Fitting a nanobody to a charged helical patch on a Gluconobacter ArsC family reductase

This site on an ArsC family reductase from Gluconobacter mixes aspartates and an arginine with exposed backbone and small nonpolar surfaces, mostly on helices. A binder has to offer those charges partners that compensate for displaced water while fitting closely around them.

Target sequence: MTATLTIYGIASCDTMRKARAWLADHAISVTFHDYRKDGLERSRLEDWVGRLGWEKLLNRSGTTFRRLAPEVRDNIDEERAVALMLEHPAMIRRPVLEGPDVLLVGFRPDDYAATLAGFSDPERAP

Starting nanobody: QVQLVESGGGLVQAEGSLRLSCLVSGDISNVQYLGWYRQAPGKQREFVARIYSTGYLKYADSVRGRFTISKDNSKKTLYLQMGSLQPEDTAVYYCRLQMSGSYWGQGTQVTVSS

This is the structural model for those sequences.
């Protein structure tokens, strides 16, 4: 019964704070993985990219991405996106919520509610 | 309204092959994946195989190398080609479609005799 959920991201991010608060309010336990402290394993990132597509994972709005040379920024494919995100974990969108049959990027309460039904504390029967 | 209808189950001898089909109907948008799950008597339903909208495939370790998931978008049909079947593959097989919510078929029985 103990489905393990891990939330990945950067501790100081406002969206991370909102997602973790939502999970706590719904009595859903998660383990936190900090991209900046621990990076991300290549195999895990490649699995996420396979399931979601690199476009959903690559954060192109931040300073790290914008500092790239124009020829790099203008010619992103899957291989290059994976390489960039491994080298610069700050380019990976957050949060990413992972567990059995769960992989969500970003925080939308409706998506969390729809996907996480049944993960609440059993003592608080639905 | 989304509906999933499995077919192709039946009785087969060990080492045999079987192909399951799942016809998907209704308004489907933003599909995350289609998949196959199975449930043997007295056991929990378990993952067998998925095909993601990106084309990415995943298999349970117990079926890797023996089963192949595929789809035909023009026919709105998901397939599971099962080879080298063993008695422990005996189960009701379910088709699953994942969008914002999960949709399940009614299941099709696969029985593998020794």
């Amino acid at each position: 019964m103990t489905a393990t959920l891990t939330i990945y991201g950067i501790a100081s991010c406002d969206t991370m704070r909102k997602a973790r608060a939502w999970l706590a309010d719904h009595a859903i336990s998660v383990t936190f993985h900090d991209y900046r402290k621990d990076g991300l394993e290549r195999s895990r990132l490649e699995d996420w990219v396979g399931r979601l597509g690199w476009e959903k994972l690559l954060n192109r709005s931040g300073t790290t991405f914008r500092r790239l040379a124009p020829e790099v920024r203008d010619n992103i494919d899957e291989e290059r996106a994976v390489a960039l995100m491994l080298e610069h974990p700050a380019m990976i969108r957050r949060p990413v919520l992972e567990g059995p049959d769960v992989l969500l990027v970003g925080f939308r309460p409706d998506d969390y509610a729809a996907t996480l039904a049944g993960f609440s504390d059993p003592e608080r029967a639905p | 309204q989304v509906q999933l209808v499995e077919s192709g189950g039946g009785l087969v001898q060990a080492e045999g092959s079987l192909r399951l089909s799942c016809l998907v109907s209704g308004d489907i948008s933003n599909v995350q994946y289609l998949g196959w799950y199975r449930q043997a008597p007295g056991k929990q339903r378990e993952f067998v195989a998925r095909i993601y909208s990106t084309g990415y495939l995943k298999y349970a370790d117990s079926v890797r190398g023996r089963f192949t998931i595929s789809k035909d978008n023009s026919k709105k049909t998901l397939y599971l080609q099962m080879g080298s079947l063993q008695p422990e593959d005996t189960a009701v097989y379910y088709c699953r479609l994942q969008m914002s919510g999960s949709y399940w078929g009614q299941g099709t029985q696969v029985t593998v005799s020794s």

All structures and changes in binding here come from computation, not measurement. Numbering runs sequentially along each chain rather than by an antibody scheme.

Initially, the binder's CDR2 lies along a target helix. Tyr52 hydrogen bonds to and rests on target Arg51, and Thr54 hydrogen bonds to the backbone of target Gly50. Tyr56 covers target Asp47, Gly50 and Arg51, hydrogen bonding to the aspartate, while Lys58 forms a salt bridge with that aspartate despite sitting near Arg51. The binder's Tyr37, Arg50 and Arg96 converge on target Asp101, in a loop.

Substitutions are always in the binder. Each candidate is built from the reference, meaning the best design so far.

Lys58 to Ser with Gln98 to Tyr: probably a large impairment in binding. No reliable pose emerges. Serine cannot reproduce the salt bridge to target Asp47, a plausible cost, though the new tyrosine, at a position without steady contact before, may contribute.

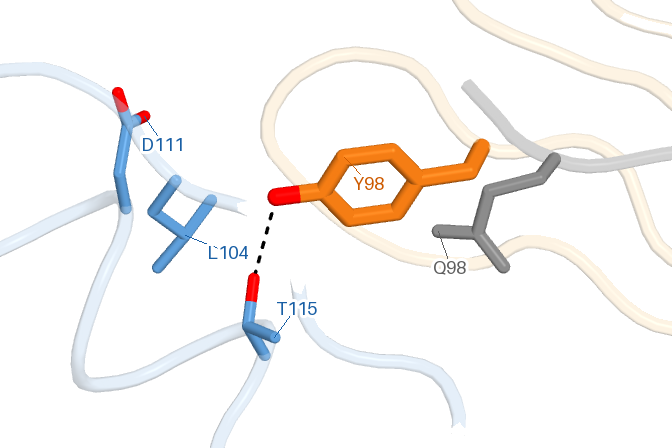
Gln98 to Tyr near target Leu104, Asp111 and Thr115, with the old side chain gray, the new one orange and target residues blue. The close-ups each come from a single predicted structure, whose polar contacts are dashed; the text counts only contacts that most of the models share.

Arg50 to Lys with Tyr56 to Thr leaves the predicted hold looser than the reference's. The placement is uncertain. Lysine keeps the charge that faces target Asp101, but threonine likely covers much less of the helix than the ring does.

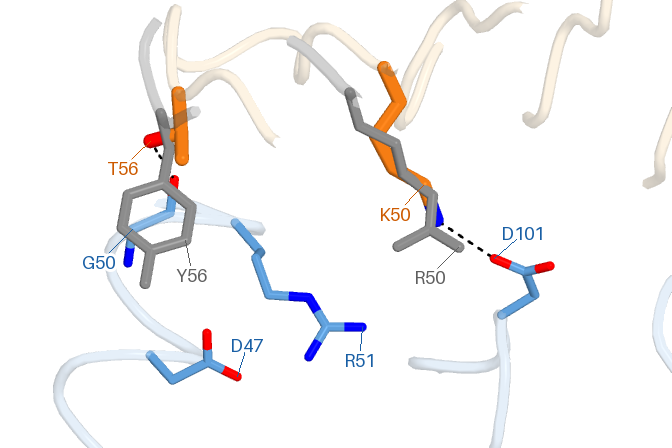
Tyr56 to Thr and Arg50 to Lys, with target Asp47, Gly50, Arg51 and Asp101.

The candidate with Tyr52 to Met and Ser100 to Thr is predicted to be much the weaker binder. Its pose is unresolved. Ser100 has no steady contact to lose, so suspicion falls on removing the ring and hydroxyl that meet target Arg51.

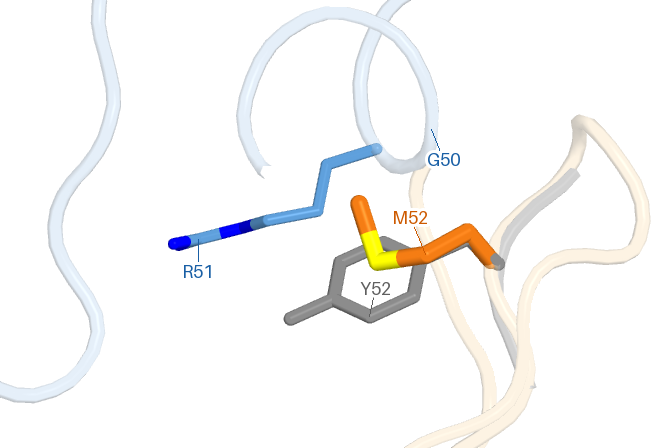
Tyr52 to Met, overlaid on the reference pose beside target Gly50 and Arg51.

With Ser100 to Leu and Gly101 to Met, the candidate is computed to bind far more strongly than the reference. These previously idle CDR3 positions now reach another helical patch. Leu100 lies against target Asp111 and Ala114, its backbone hydrogen bonding to Thr115, and Met101 also touches Ala114. Burying more nonpolar surface probably explains the gain, though the two contributions cannot be separated. Both carry forward in the new reference.

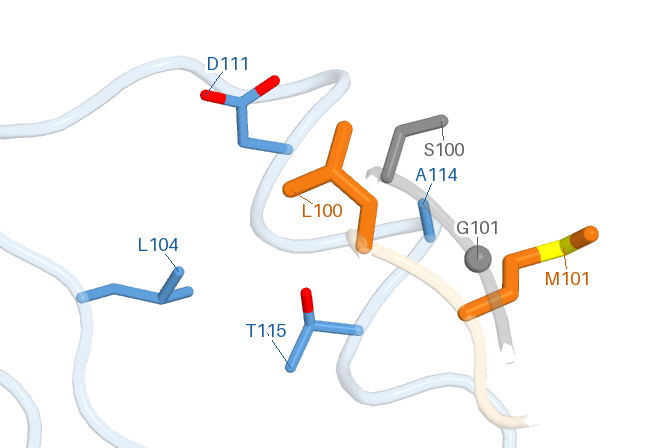
Ser100 to Leu and Gly101 to Met, with target Leu104, Asp111, Ala114 and Thr115.

With Tyr56 to Arg and Lys58 to Thr, the modelled complex seems much more loosely bound. Arg56 forms a salt bridge and a backbone hydrogen bond with target Asp47, but lacks the tyrosine's packing on Asp47 and Arg51. Thr58 loses steady contact altogether. Relocating the salt bridge apparently does not repay those losses.

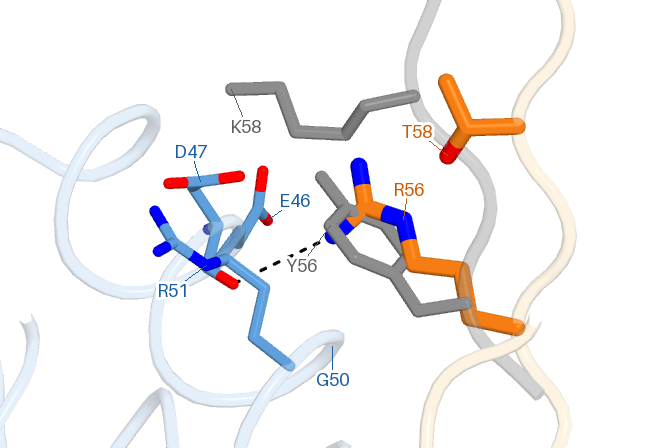
Tyr56 to Arg and Lys58 to Thr, with target Asp47, Gly50 and Arg51.

Tyr52 to Pro with Thr54 to Ile: a major predicted setback. There is no dependable pose. The hydroxyls serving target Arg51 and Gly50 both disappear, and proline may distort CDR2.

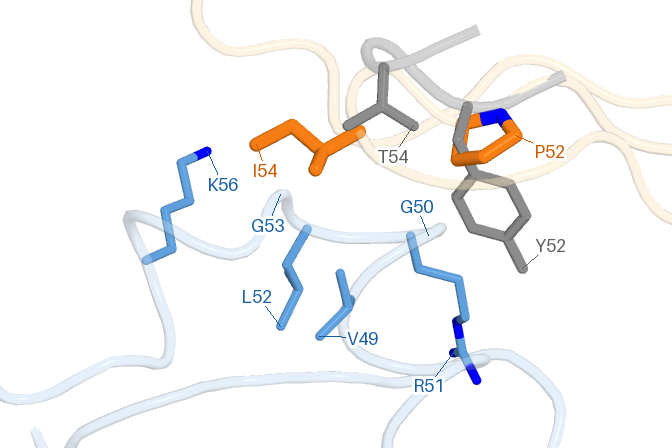
Thr54 to Ile and Tyr52 to Pro, overlaid on the reference pose near target Gly50, Arg51 and Leu52.

Tyr33 to His with Thr54 to Val leaves the computed grip far looser, without a trustworthy pose. Tyr33 only grazes target Asp101, whereas Thr54 bonds to target Gly50 and rests on Leu52. Valine keeps threonine's shape but lacks its hydroxyl, which may be the trouble.

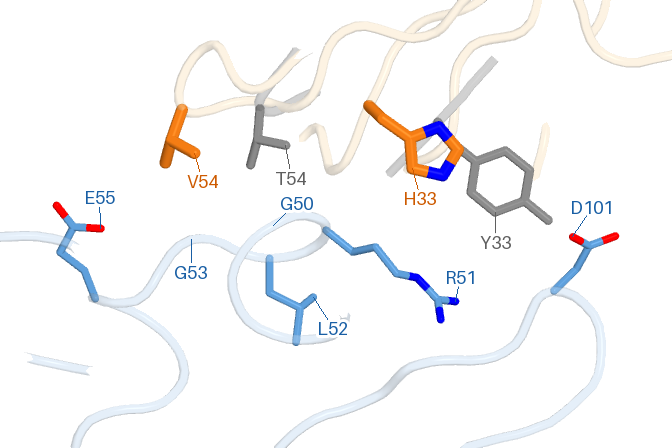
Thr54 to Val and Tyr33 to His, with target Gly50, Leu52 and Asp101.

Tyr33 to Arg with Tyr52 to Arg yields a much weaker predicted binder. The model cannot place it confidently. Arg33 might suit target Asp101, but Arg52 would put positive charge against target Arg51.

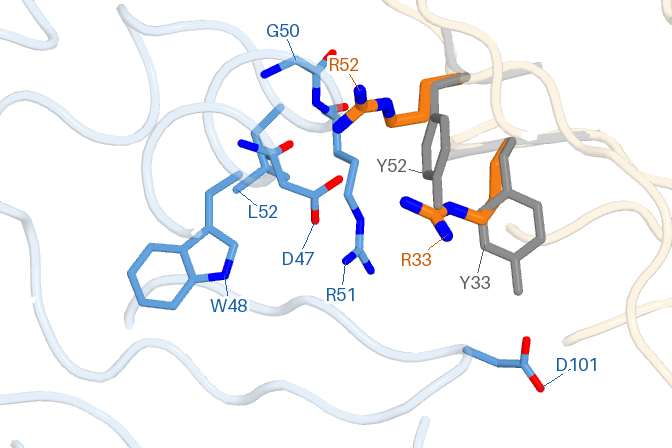
Tyr33 to Arg and Tyr52 to Arg, overlaid on the reference pose near target Arg51 and Asp101.

With Arg50 to Tyr and Leu100 to Tyr, the candidate is expected to bind far less strongly. Its position is unclear. Arg50's salt bridge to target Asp101 and hydrogen bond to the backbone of target Pro100 are at stake, and a ring may fit poorly where leucine meets target Ala114.

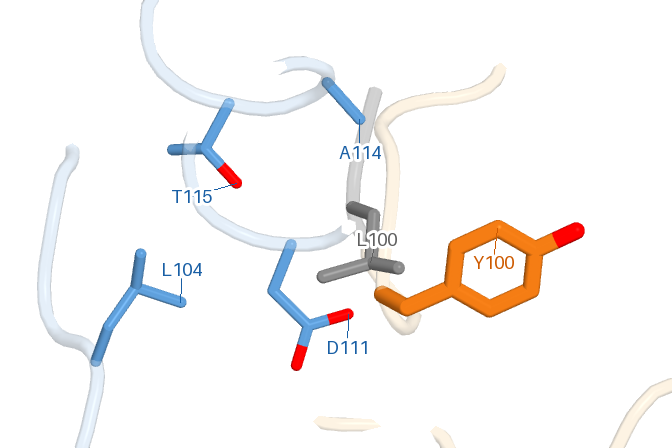
Leu100 to Tyr, with target Asp111, Ala114 and Thr115.

With Tyr52 to Lys and Leu100 to Met, the complex seems much looser in prediction, and no pose is convincing. Methionine preserves nonpolar character, so lysine facing target Arg51 is the likelier problem.

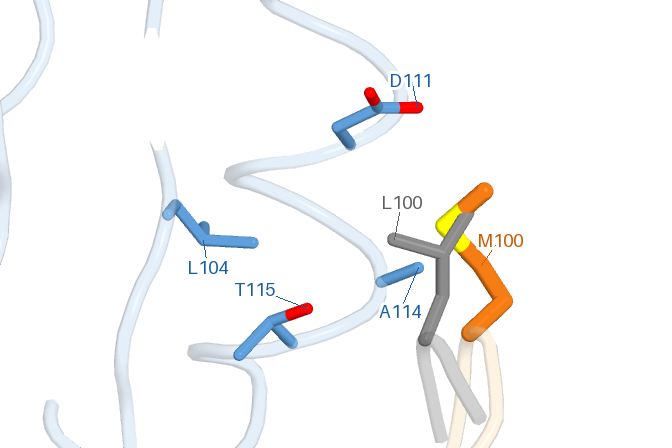
Leu100 to Met, overlaid on the reference pose near target Asp111, Ala114 and Thr115.

Tyr52 to Leu with Arg96 to Gly: probably a severe impairment. The arrangement remains undetermined, but leucine cannot hydrogen bond to target Arg51, and glycine gives up Arg96's salt bridge and packing with target Asp101.

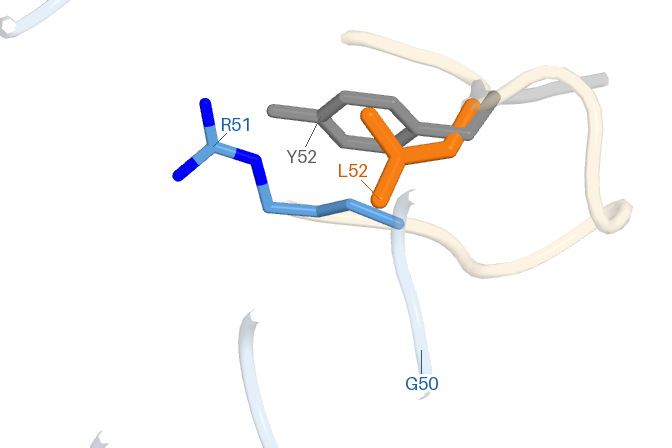
Tyr52 to Leu, overlaid on the reference pose beside target Gly50 and Arg51.

Thr54 to Glu with Tyr56 to Gln greatly loosens the predicted hold. No firm pose results. Glutamate cannot donate a hydrogen bond to the carbonyl of target Gly50, and glutamine lacks a broad face to lay on the helix.

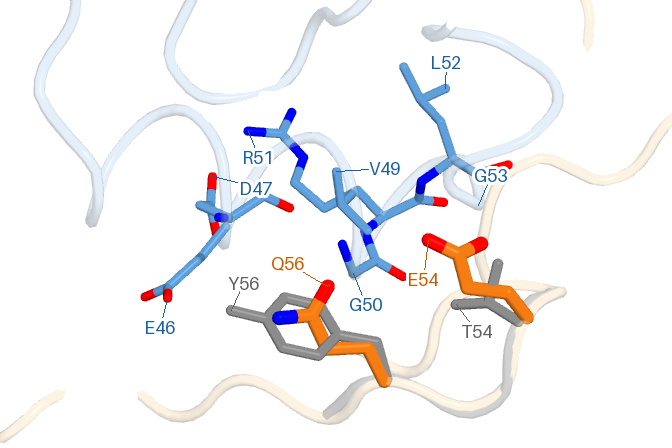
Thr54 to Glu and Tyr56 to Gln, overlaid on the reference pose near target Asp47, Gly50 and Arg51.

The candidate with Thr54 to Ser and Lys58 to Thr is computed to be far the weaker binder, with a doubtful pose. Serine retains the hydroxyl, so losing the salt bridge to target Asp47 may matter most, though threonine's methyl could also help it sit against target Leu52.

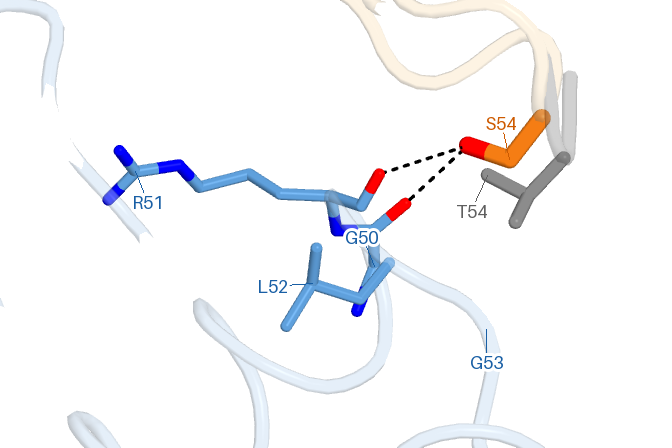
Thr54 to Ser, with target Gly50, Arg51 and Leu52.

With Arg96 to Lys and Gln98 to Arg, the candidate is predicted to bind more strongly than the reference. Lys96 keeps the salt bridge to target Asp101, although it no longer packs there. Arg98, replacing an unengaged glutamine, lies against that aspartate, pairs with its charge and hydrogen bonds to its backbone. The binder's Tyr33 now packs on and hydrogen bonds to it too, while Arg50 loses its salt bridge. This rearranged network probably surrounds the aspartate better. Both substitutions enter the reference.

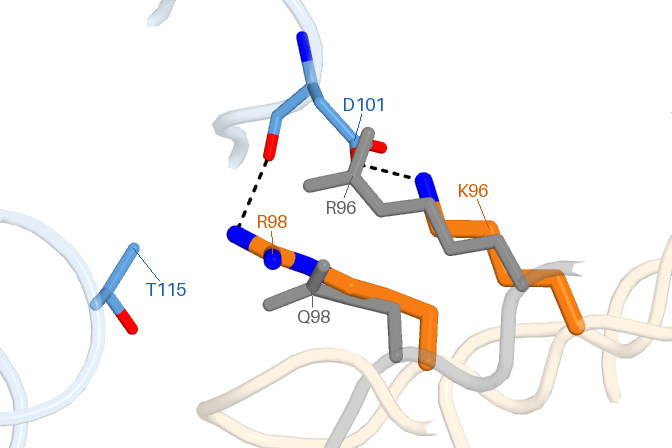
Gln98 to Arg and Arg96 to Lys, with target Asp101 and Thr115.

With Thr54 to Arg and Lys58 to Leu, the modelled complex seems far more loosely bound. The binder shifts, and Arg54 meets target Gly53 and forms a salt bridge with Glu55 instead of touching Gly50 and Leu52. Leu58 has no steady partner. The new charge pair apparently cannot replace the old contacts, including the bridge to target Asp47.

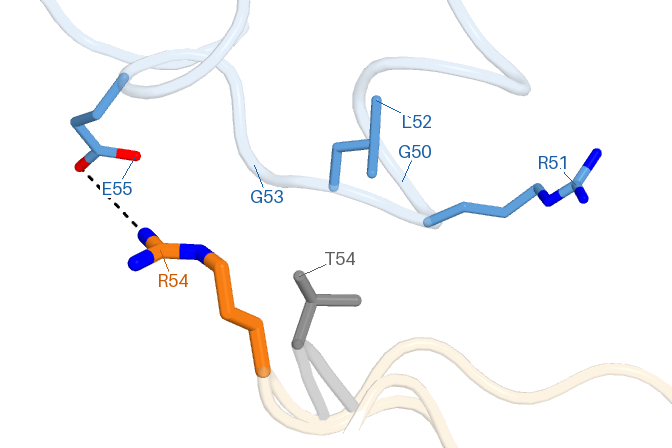
Thr54 to Arg, with target Gly50, Leu52, Gly53 and Glu55.

Tyr52 to Leu with Thr54 to Tyr: a large predicted loss, with no settled pose. The hydrogen bond to target Arg51 is sacrificed, and a ring may be too bulky for threonine's place beside target Gly50.

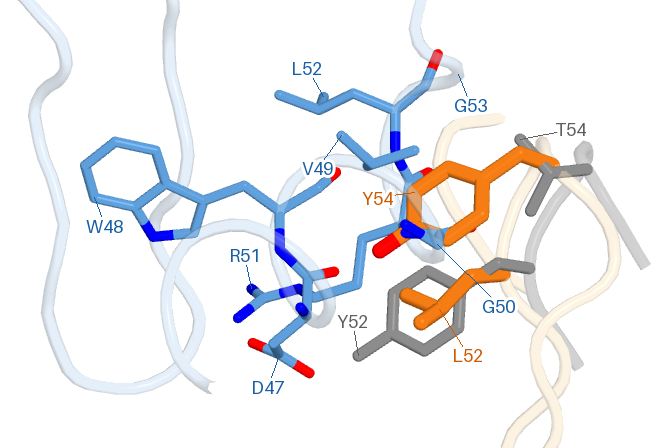
Thr54 to Tyr and Tyr52 to Leu, overlaid on the reference pose near target Gly50, Arg51 and Leu52.

Tyr33 to Arg with Leu100 to Ser leaves the expected hold much looser. The binding geometry is uncertain. Tyr33 now has a real role at target Asp101, where another cation may be surplus, and serine gives up leucine's nonpolar bulk against target Asp111 and Ala114.

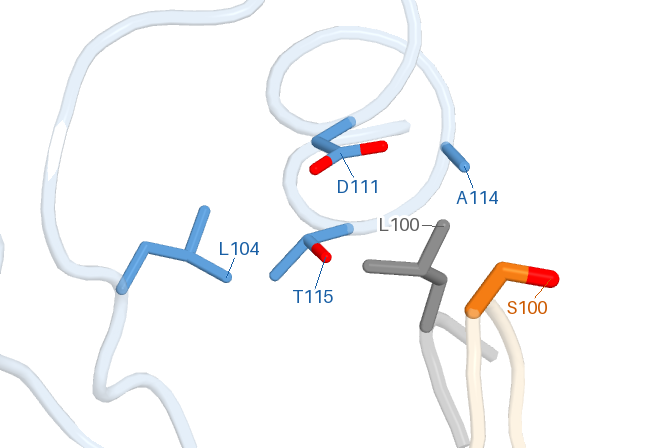
Leu100 to Ser, overlaid on the reference pose near target Asp111, Ala114 and Thr115.

Tyr56 to Arg with Ser102 to Asp makes a weaker predicted binder. Arg56 again pairs with target Asp47, but Lys58 loses that salt bridge and Tyr52 loses its hydrogen bond to target Arg51. Where serine only brushes target Asp101, Asp102 brings a like charge close. Repulsion and the disturbed CDR2 contacts may both count.

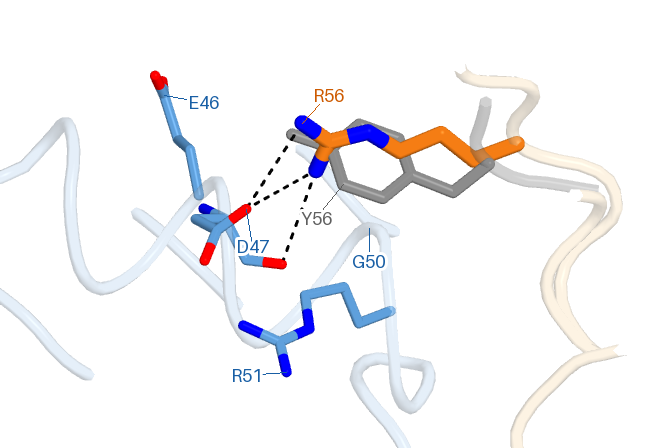
Tyr56 to Arg, with target Asp47, Gly50 and Arg51.

With Tyr52 to Phe and Leu100 to Val, the candidate is computed to bind less strongly. The pose moves. Phe52 still rests on target Arg51 but cannot hydrogen bond, and Val100 touches target Ala114 without the contacts to Asp111 and Thr115. Both the hydroxyl and leucine's reach plausibly matter.

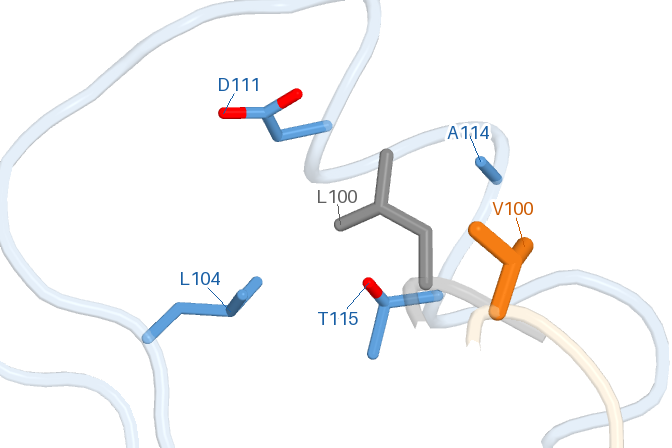
Leu100 to Val, with target Asp111, Ala114 and Thr115.

The best design overall carries Arg96 to Lys, Gln98 to Arg, Ser100 to Leu and Gly101 to Met. It has a confidently modelled interface and is predicted to bind far better than the start.

Final nanobody: QVQLVESGGGLVQAEGSLRLSCLVSGDISNVQYLGWYRQAPGKQREFVARIYSTGYLKYADSVRGRFTISKDNSKKTLYLQMGSLQPEDTAVYYCKLRMLMSYWGQGTQVTVSS

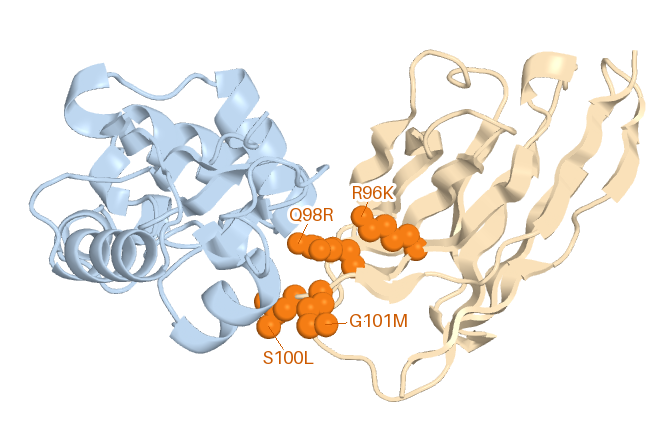
The final complex, with the target pale blue, the binder pale orange and side chains that differ from the start as orange spheres.

Since substitutions come in pairs, individual preferences remain inferences. Along the target helix from Asp47 to Leu52, the predictions favor the original CDR2: hydrogen-bonding aromatic rings at Tyr52 and Tyr56, a small branched hydroxyl side chain at Thr54, and positive charge at Lys58. Around target Asp101, they favor the binder's Lys96 and Arg98 supported by Tyr33. Near target Ala114, they favor the nonpolar reach of the binder's Leu100 and Met101.

They argue against positive charge facing target Arg51, an acid beside target Asp101, shrinking the binder's Leu100, and trading CDR2's close fit for a new salt bridge.